Scientist: The target is a DUF1090 domain-containing protein from Vibrio anguillarum: MNCSGFSGCERKYCEIEQQIESAQLANNQKKIEGLKVALAEAKSNCSDTKLKQDLADEIKETKDKIAEYNLYLQEAKRSGKDNKVRKYQNKIQEEERKLESLLQELSELG

The starting minibinder is: SPAEEVGAVLERIIASLRRPPKVRAGDRVRAPLRLQAAIEERGVGEDDASALLDRLIDVNEELANQ

Here is the predicted structure of the unmutated complex.
Amino acid sequence: MNCSGFSGCERKYCEIEQQIESAQLANNQKKIEGLKVALAEAKSNCSDTKLKQDLADEIKETKDKIAEYNLYLQEAKRSGKDNKVRKYQNKIQEEERKLESLLQELSELG
Amino acid sequence: SPAEEVGAVLERIIASLRRPPKVRAGDRVRAPLRLQAAIEERGVGEDDASALLDRLIDVNEELANQ
């Protein structure tokens, strides 16, 4: 079974179902029972709403870090601290890449 | 003096930032904005303002690395 076509909660279910299939082939009854419990818990606890909320929280934190570093960048420029200017430019670039990735993930949950 | 008054504001901001639990970036970004407003309100000179802001930025970076 190939799980790469699924995302979010459906991918979690698929990955647990793969493990159940593997445990069945190995005739490992205790593992099958444990994995069935894990699948039921995933289905009851995982929701697209929760995943979207977690992403939204991460996006907000990342945007706040960008704002924080922009303030530090402005002060470093004002005070002529060239090494700090470069440091904060690099940190902003890193957080902007992370923000793009998070926004892509959010769009995929659709 | 205006610098001493804003220094007291800075110490209250730092105390608030040091409370458990973990400080988030939203709190860290609001702190220098609050300090800048106090600097402007009281007319703190450029050299004193820079020292106050540098101290706050150092504290925020210390907390972000914990």

Colleague: The structures and binding effects are all predictions, so experiments might show something different.

Scientist: True or false: the binder mutation E61S weakens binding.

Colleague: True, predicted binding is far weaker. The binder's E61, in helix 3, forms a salt bridge with target K87, and both hydrogen-bonds to and rests against target Y88. With serine, the binder can't be placed reliably, perhaps because this short, neutral side chain can't replace those interactions.

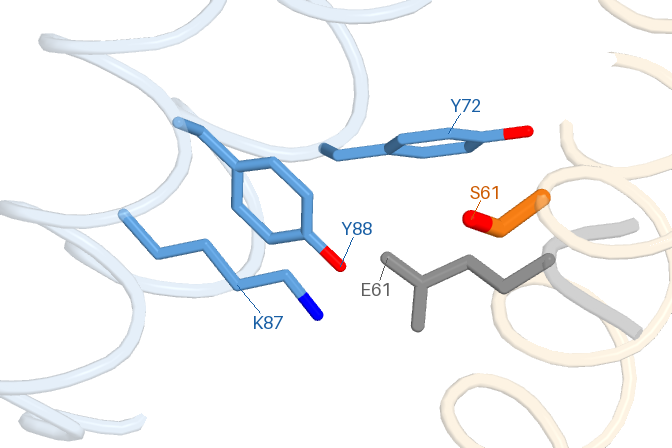
Binder E61S near target Y72, K87 and Y88, with the old side chain gray, the new one orange and target residues blue. Throughout, dashed lines are the polar contacts of just the one model drawn; the discussion ignores those that don't recur across predictions.

Scientist: Would you classify V29T as affinity-enhancing, affinity-reducing or neutral?

Colleague: Strongly affinity-reducing, as modelled. Binder V29, in helix 2, nestles against target A67, E68 and L71. Threonine leaves the binding geometry uncertain. It is similar in size but trades a methyl for a hydroxyl, suggesting that this spot needs a nonpolar surface.

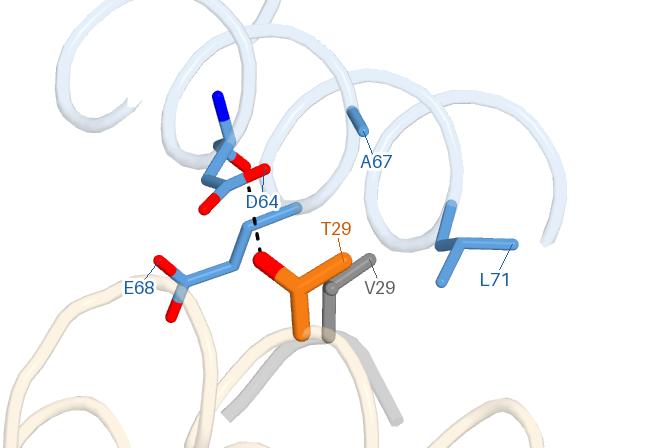
Binder V29T near target D64, A67, E68 and L71.

Scientist: Is the A25G variant a stronger binder than the working design?

Colleague: No, it's predicted to be much weaker. Binder A25, in helix 2, lies against target D64 and K65, and its backbone hydrogen-bonds to target E61. Glycine yields no dependable complex. Removing the methyl probably costs both packing and helix stability.

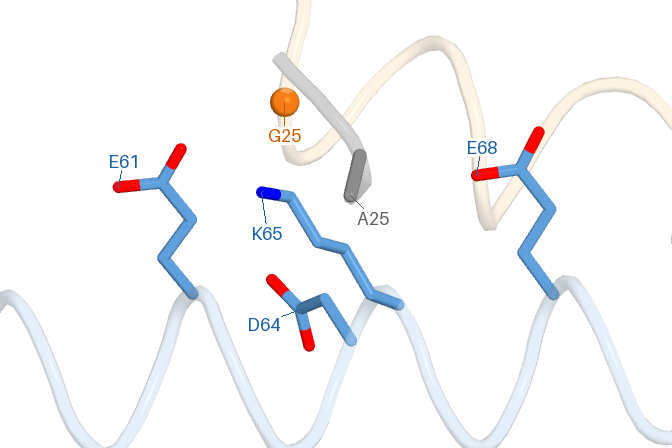
Binder A25G near target E61, D64, K65 and E68.

Scientist: I'm deciding whether to order A25L. Does it bind better or worse?

Colleague: Worse; computed binding drops sharply, with no trustworthy arrangement. Leucine may be too bulky for the space alanine occupies beside target D64 and K65.

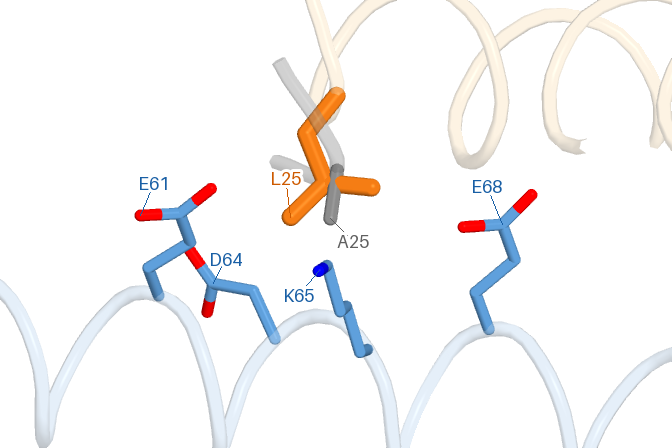
Binder A25L near target E61, D64, K65 and E68.

Scientist: True or false: R34E makes a weaker binder.

Colleague: False, it's predicted to be stronger, and becomes the working design. Neither arginine nor glutamate at this helix 2 position touches the target consistently. Elsewhere, binder E46 gains a salt bridge with target R78, while binder P32 loses its packing against target L71. The benefit seems indirect, and the contacts don't establish its cause.

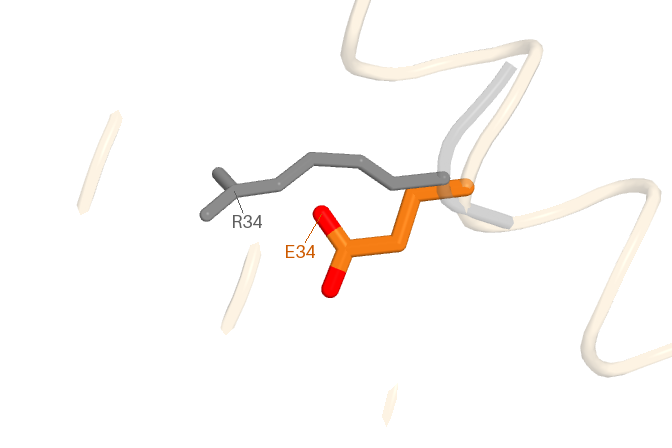
Binder R34E, with no target residue close enough to draw.

Scientist: How would you classify E46P?

Colleague: Neutral in the predictions, so E46 stays. Proline at this helix 3 position gives up the salt bridge to target R78 and makes no lasting contact of its own. That bridge therefore looks dispensable.

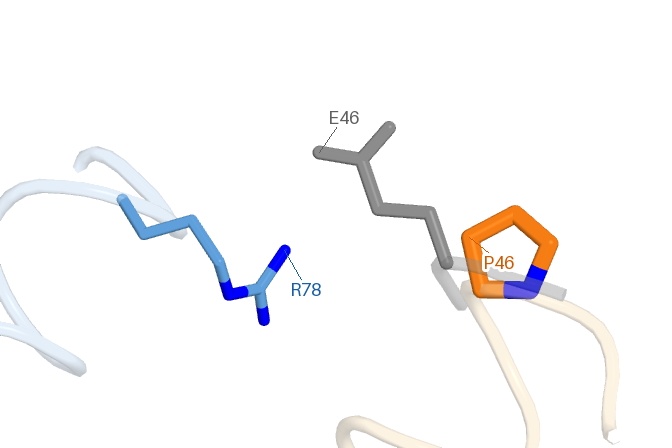
Binder E46P near target R78.

Scientist: Is N60Q stronger than the working design?

Colleague: No, it's expected to be weaker. Binder N60, in helix 3, hydrogen-bonds to target Y72, as does glutamine. Binder P32 regains target L71, and binder D54 and D58 form salt bridges with target K84. But binder A25 loses its backbone bond to target E61, and binder V29 loses target A67. The longer side chain may shift the fit unfavorably.

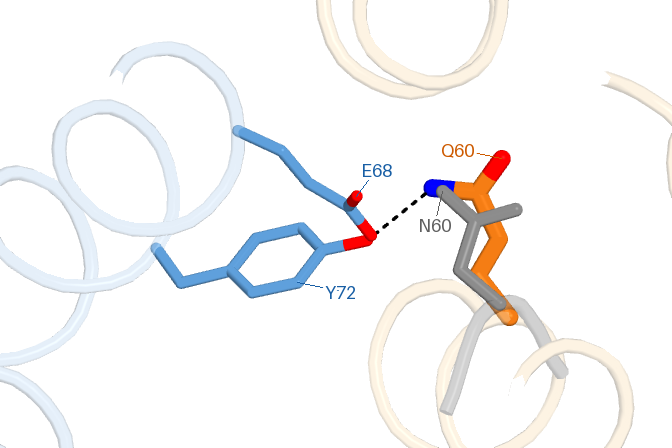
Binder N60Q near target E68 and Y72.

Scientist: If I order N60L, should I expect better or worse binding?

Colleague: Much worse, by prediction. Leucine touches target Y72 but can't hydrogen-bond through its side chain. Although binder D58 gains a bridge to target K84, binder V29 and L33 lose their packing against target A67 and L71, respectively. Nonpolar contact seems a poor substitute for asparagine's bond.

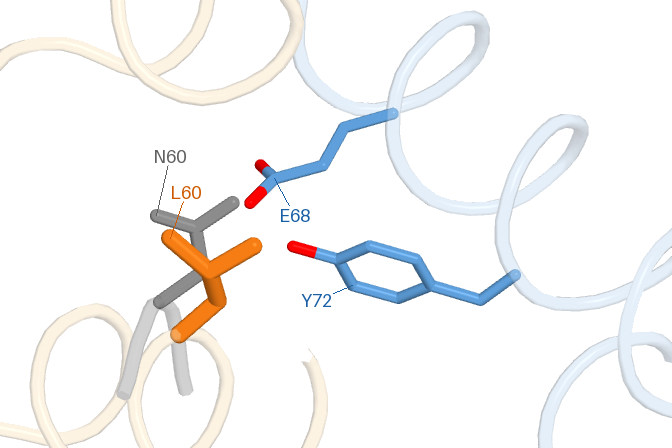
Binder N60L near target E68 and Y72.

Scientist: True or false: E46Y weakens binding.

Colleague: True, modelled binding falls steeply, and the binder's placement becomes unclear. Losing the salt bridge to target R78 can hardly be the whole reason, since proline loses it harmlessly. Tyrosine's large ring may be hard to accommodate.

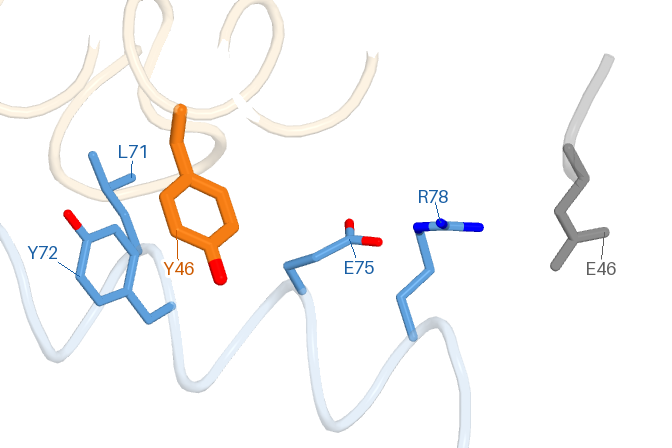
Binder E46Y, overlaid on the working design's pose, near target L71, Y72, E75 and R78.

Scientist: Is G26K enhancing, reducing or neutral?

Colleague: Neutral for predicted affinity, so glycine stays. Binder G26, in helix 2, only grazes target D64. Lysine does the same, forming no salt bridge despite its complementary charge.

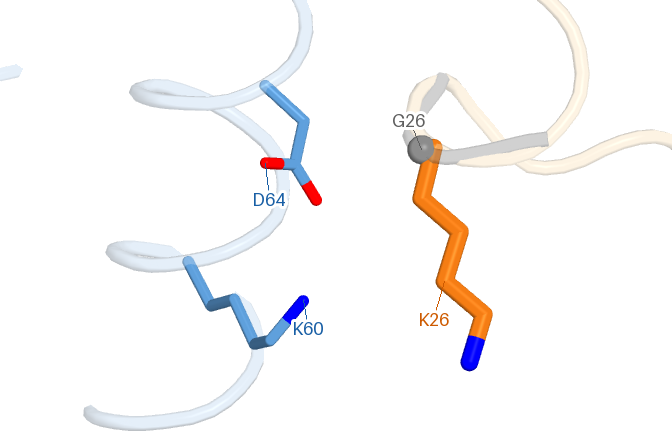
Binder G26K near target K60 and D64.

Scientist: Does A25E bind more strongly than the working design?

Colleague: No, far more weakly in the predictions, with no settled binding mode. Glutamate puts bulk and negative charge where alanine sits close to target E61 and D64, so repulsion may add to crowding.

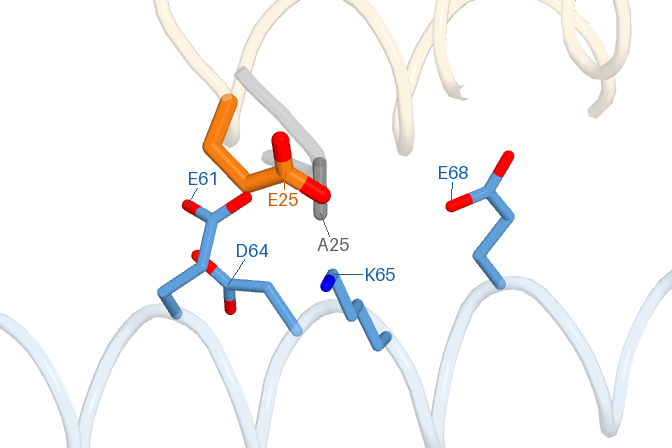
Binder A25E, overlaid on the working design's pose, near target E61, D64, K65 and E68.

Scientist: I'm considering ordering N60V. Better or worse?

Colleague: Worse; expected binding drops greatly, and no reliable complex emerges. Valine can't reproduce asparagine's hydrogen bond to target Y72, and its branching near the backbone may suit the helix poorly.

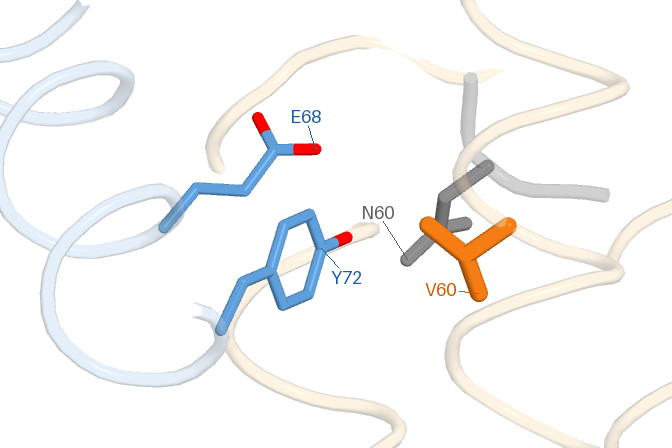
Binder N60V near target E68 and Y72.

Scientist: True or false: V29W gives a weaker binder.

Colleague: True, far weaker as computed. Tryptophan keeps valine's contacts with target E68 and L71 but not A67, and binder A25 loses its backbone bond to target E61. The large ring plausibly pushes helix 2 out of position.

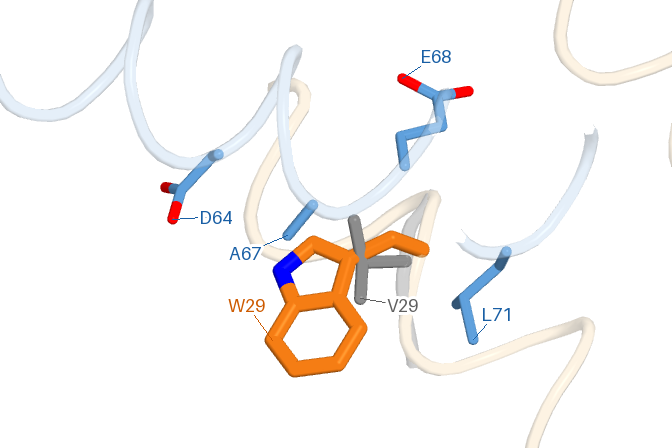
Binder V29W near target D64, A67, E68 and L71.

Scientist: Which class does G26N fall into?

Colleague: Affinity-reducing, by a large predicted margin. Asparagine presses against target D64, which glycine only brushes, and binder E46 loses its bridge to target R78. Since lysine is tolerated here and that bridge seems dispensable, the contacts don't explain the drop.

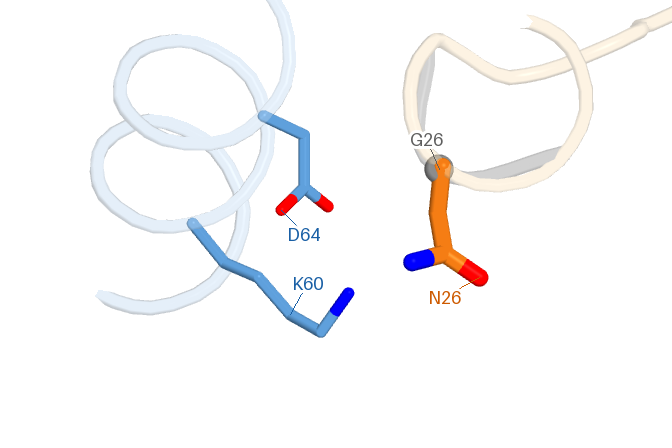
Binder G26N near target K60 and D64.

Scientist: Is R28N stronger than the working design?

Colleague: No, it's modelled as much weaker. Binder R28, in helix 2, lies along target E68 and forms a salt bridge with it. Asparagine leaves the interface unresolved, probably because it lacks arginine's reach and positive charge.

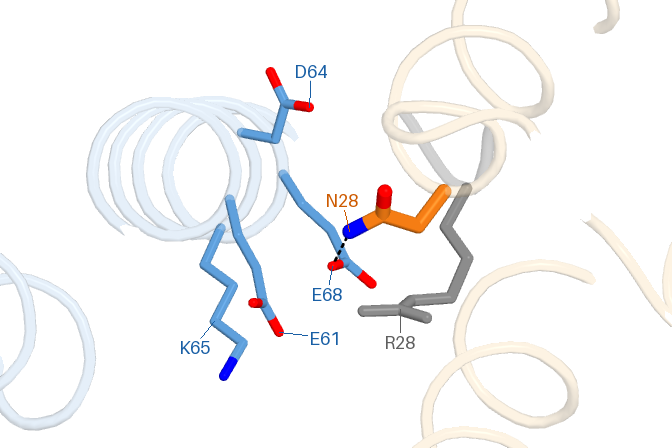
Binder R28N near target E61, D64, K65 and E68.

Scientist: Would ordering A25N get me a better or worse binder?

Colleague: A far worse one, the predictions say, with no convincing placement. Asparagine is uncharged but larger and more polar than alanine. Together with the other substitutions, this suggests that a methyl is what fits against target D64 and K65.

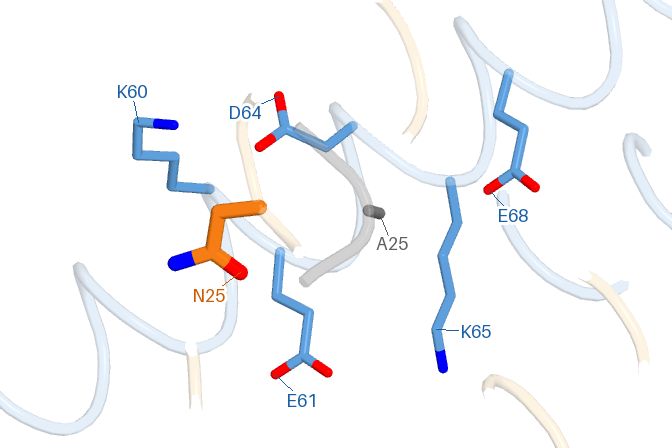
Binder A25N near target K60, E61, D64, K65 and E68.

Scientist: True or false: E61D in the binder weakens binding.

Colleague: True, predicted affinity falls a long way. Aspartate keeps the salt bridge to target K87 and the hydrogen bond to target Y88, but loses the packing against that tyrosine. Binder V29 also loses target A67. New bridges from binder D54 and D58 to target K84, and packing of binder R24 against target E61, don't compensate. Glutamate's length apparently matters.

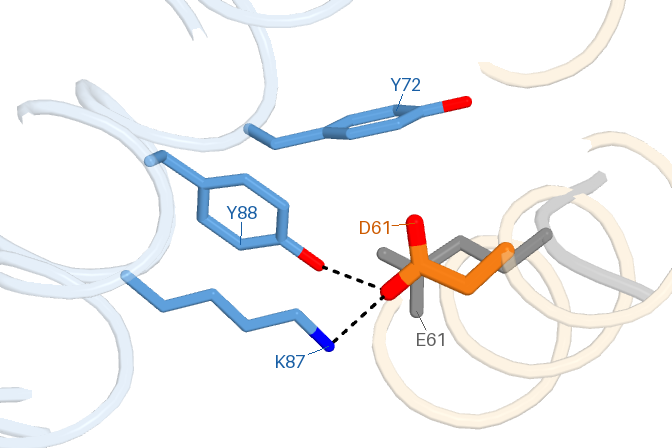
Binder E61D near target Y72, K87 and Y88.

Scientist: Classify P32F: enhancing, reducing or neutral?

Colleague: Strongly affinity-enhancing, as modelled, so it joins the working design. Binder P32, in helix 2, only skims target L71 and Y72, whereas phenylalanine sits against both, though binder I57 loses its packing with target E75. Fuller hydrophobic contact probably helps, and replacing proline may also steady the helix.

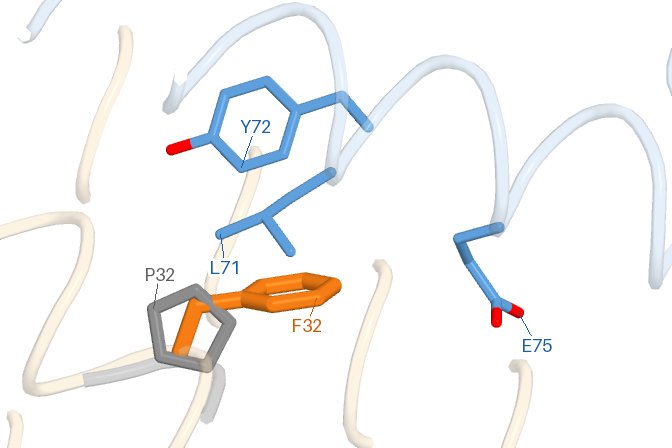
Binder P32F near target L71, Y72 and E75.

Scientist: Is F32I stronger than that working design?

Colleague: No, it's predicted to be about equivalent, so F32 stays. Isoleucine also covers target L71 and Y72, and binder I57 regains target E75. An aromatic ring seems unnecessary here.

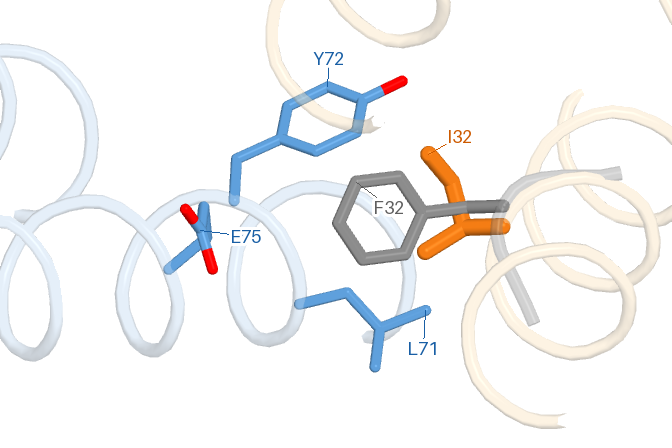
Binder F32I near target L71, Y72 and E75.

Scientist: Which design is best overall?

Colleague: R34E+P32F, with a confidently modelled interface and far better predicted binding than the start: SPAEEVGAVLERIIASLRRPPKVRAGDRVRAFLELQAAIEERGVGEDDASALLDRLIDVNEELANQ

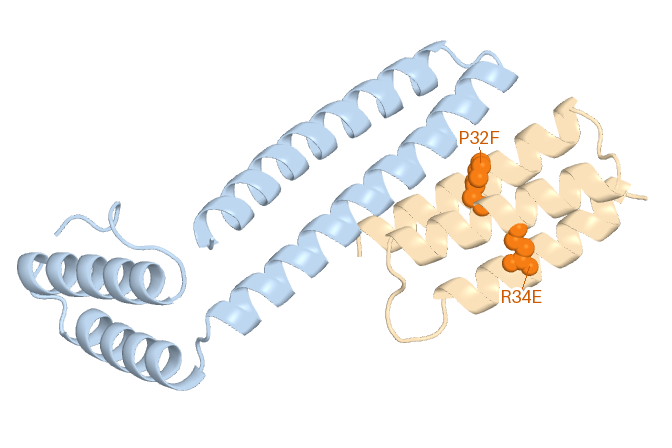
The final complex, with the target pale blue, the binder pale orange and the R34E+P32F side chains as orange spheres.

Scientist: What does this target want from a binder?

Colleague: The predictions favor close nonpolar packing against its helical surface, flanked by well-matched polar groups. On binder helix 2, that means small A25 against target D64 and K65, positive R28 at target E68, and compact, nonpolar V29 against target A67, E68 and L71. Binder position 32 does well with phenylalanine or isoleucine over target L71 and Y72.

On helix 3, they favor binder N60 hydrogen-bonding to target Y72, and binder E61 reaching target K87 and Y88. Binder L33, S50, L53, D54 and I57 also make contact, but their preferences are untested. Away from the interface, glutamate is favored over arginine at binder position 34.

In the binder, the predictions argue against shrinking or enlarging A25, adding polarity or great bulk at V29, shortening R28 or E61, and replacing N60, even with glutamine. They also disfavor asparagine at 26, proline at 32 and tyrosine at 46. Extra salt bridges don't appear to make up for a poorer fit.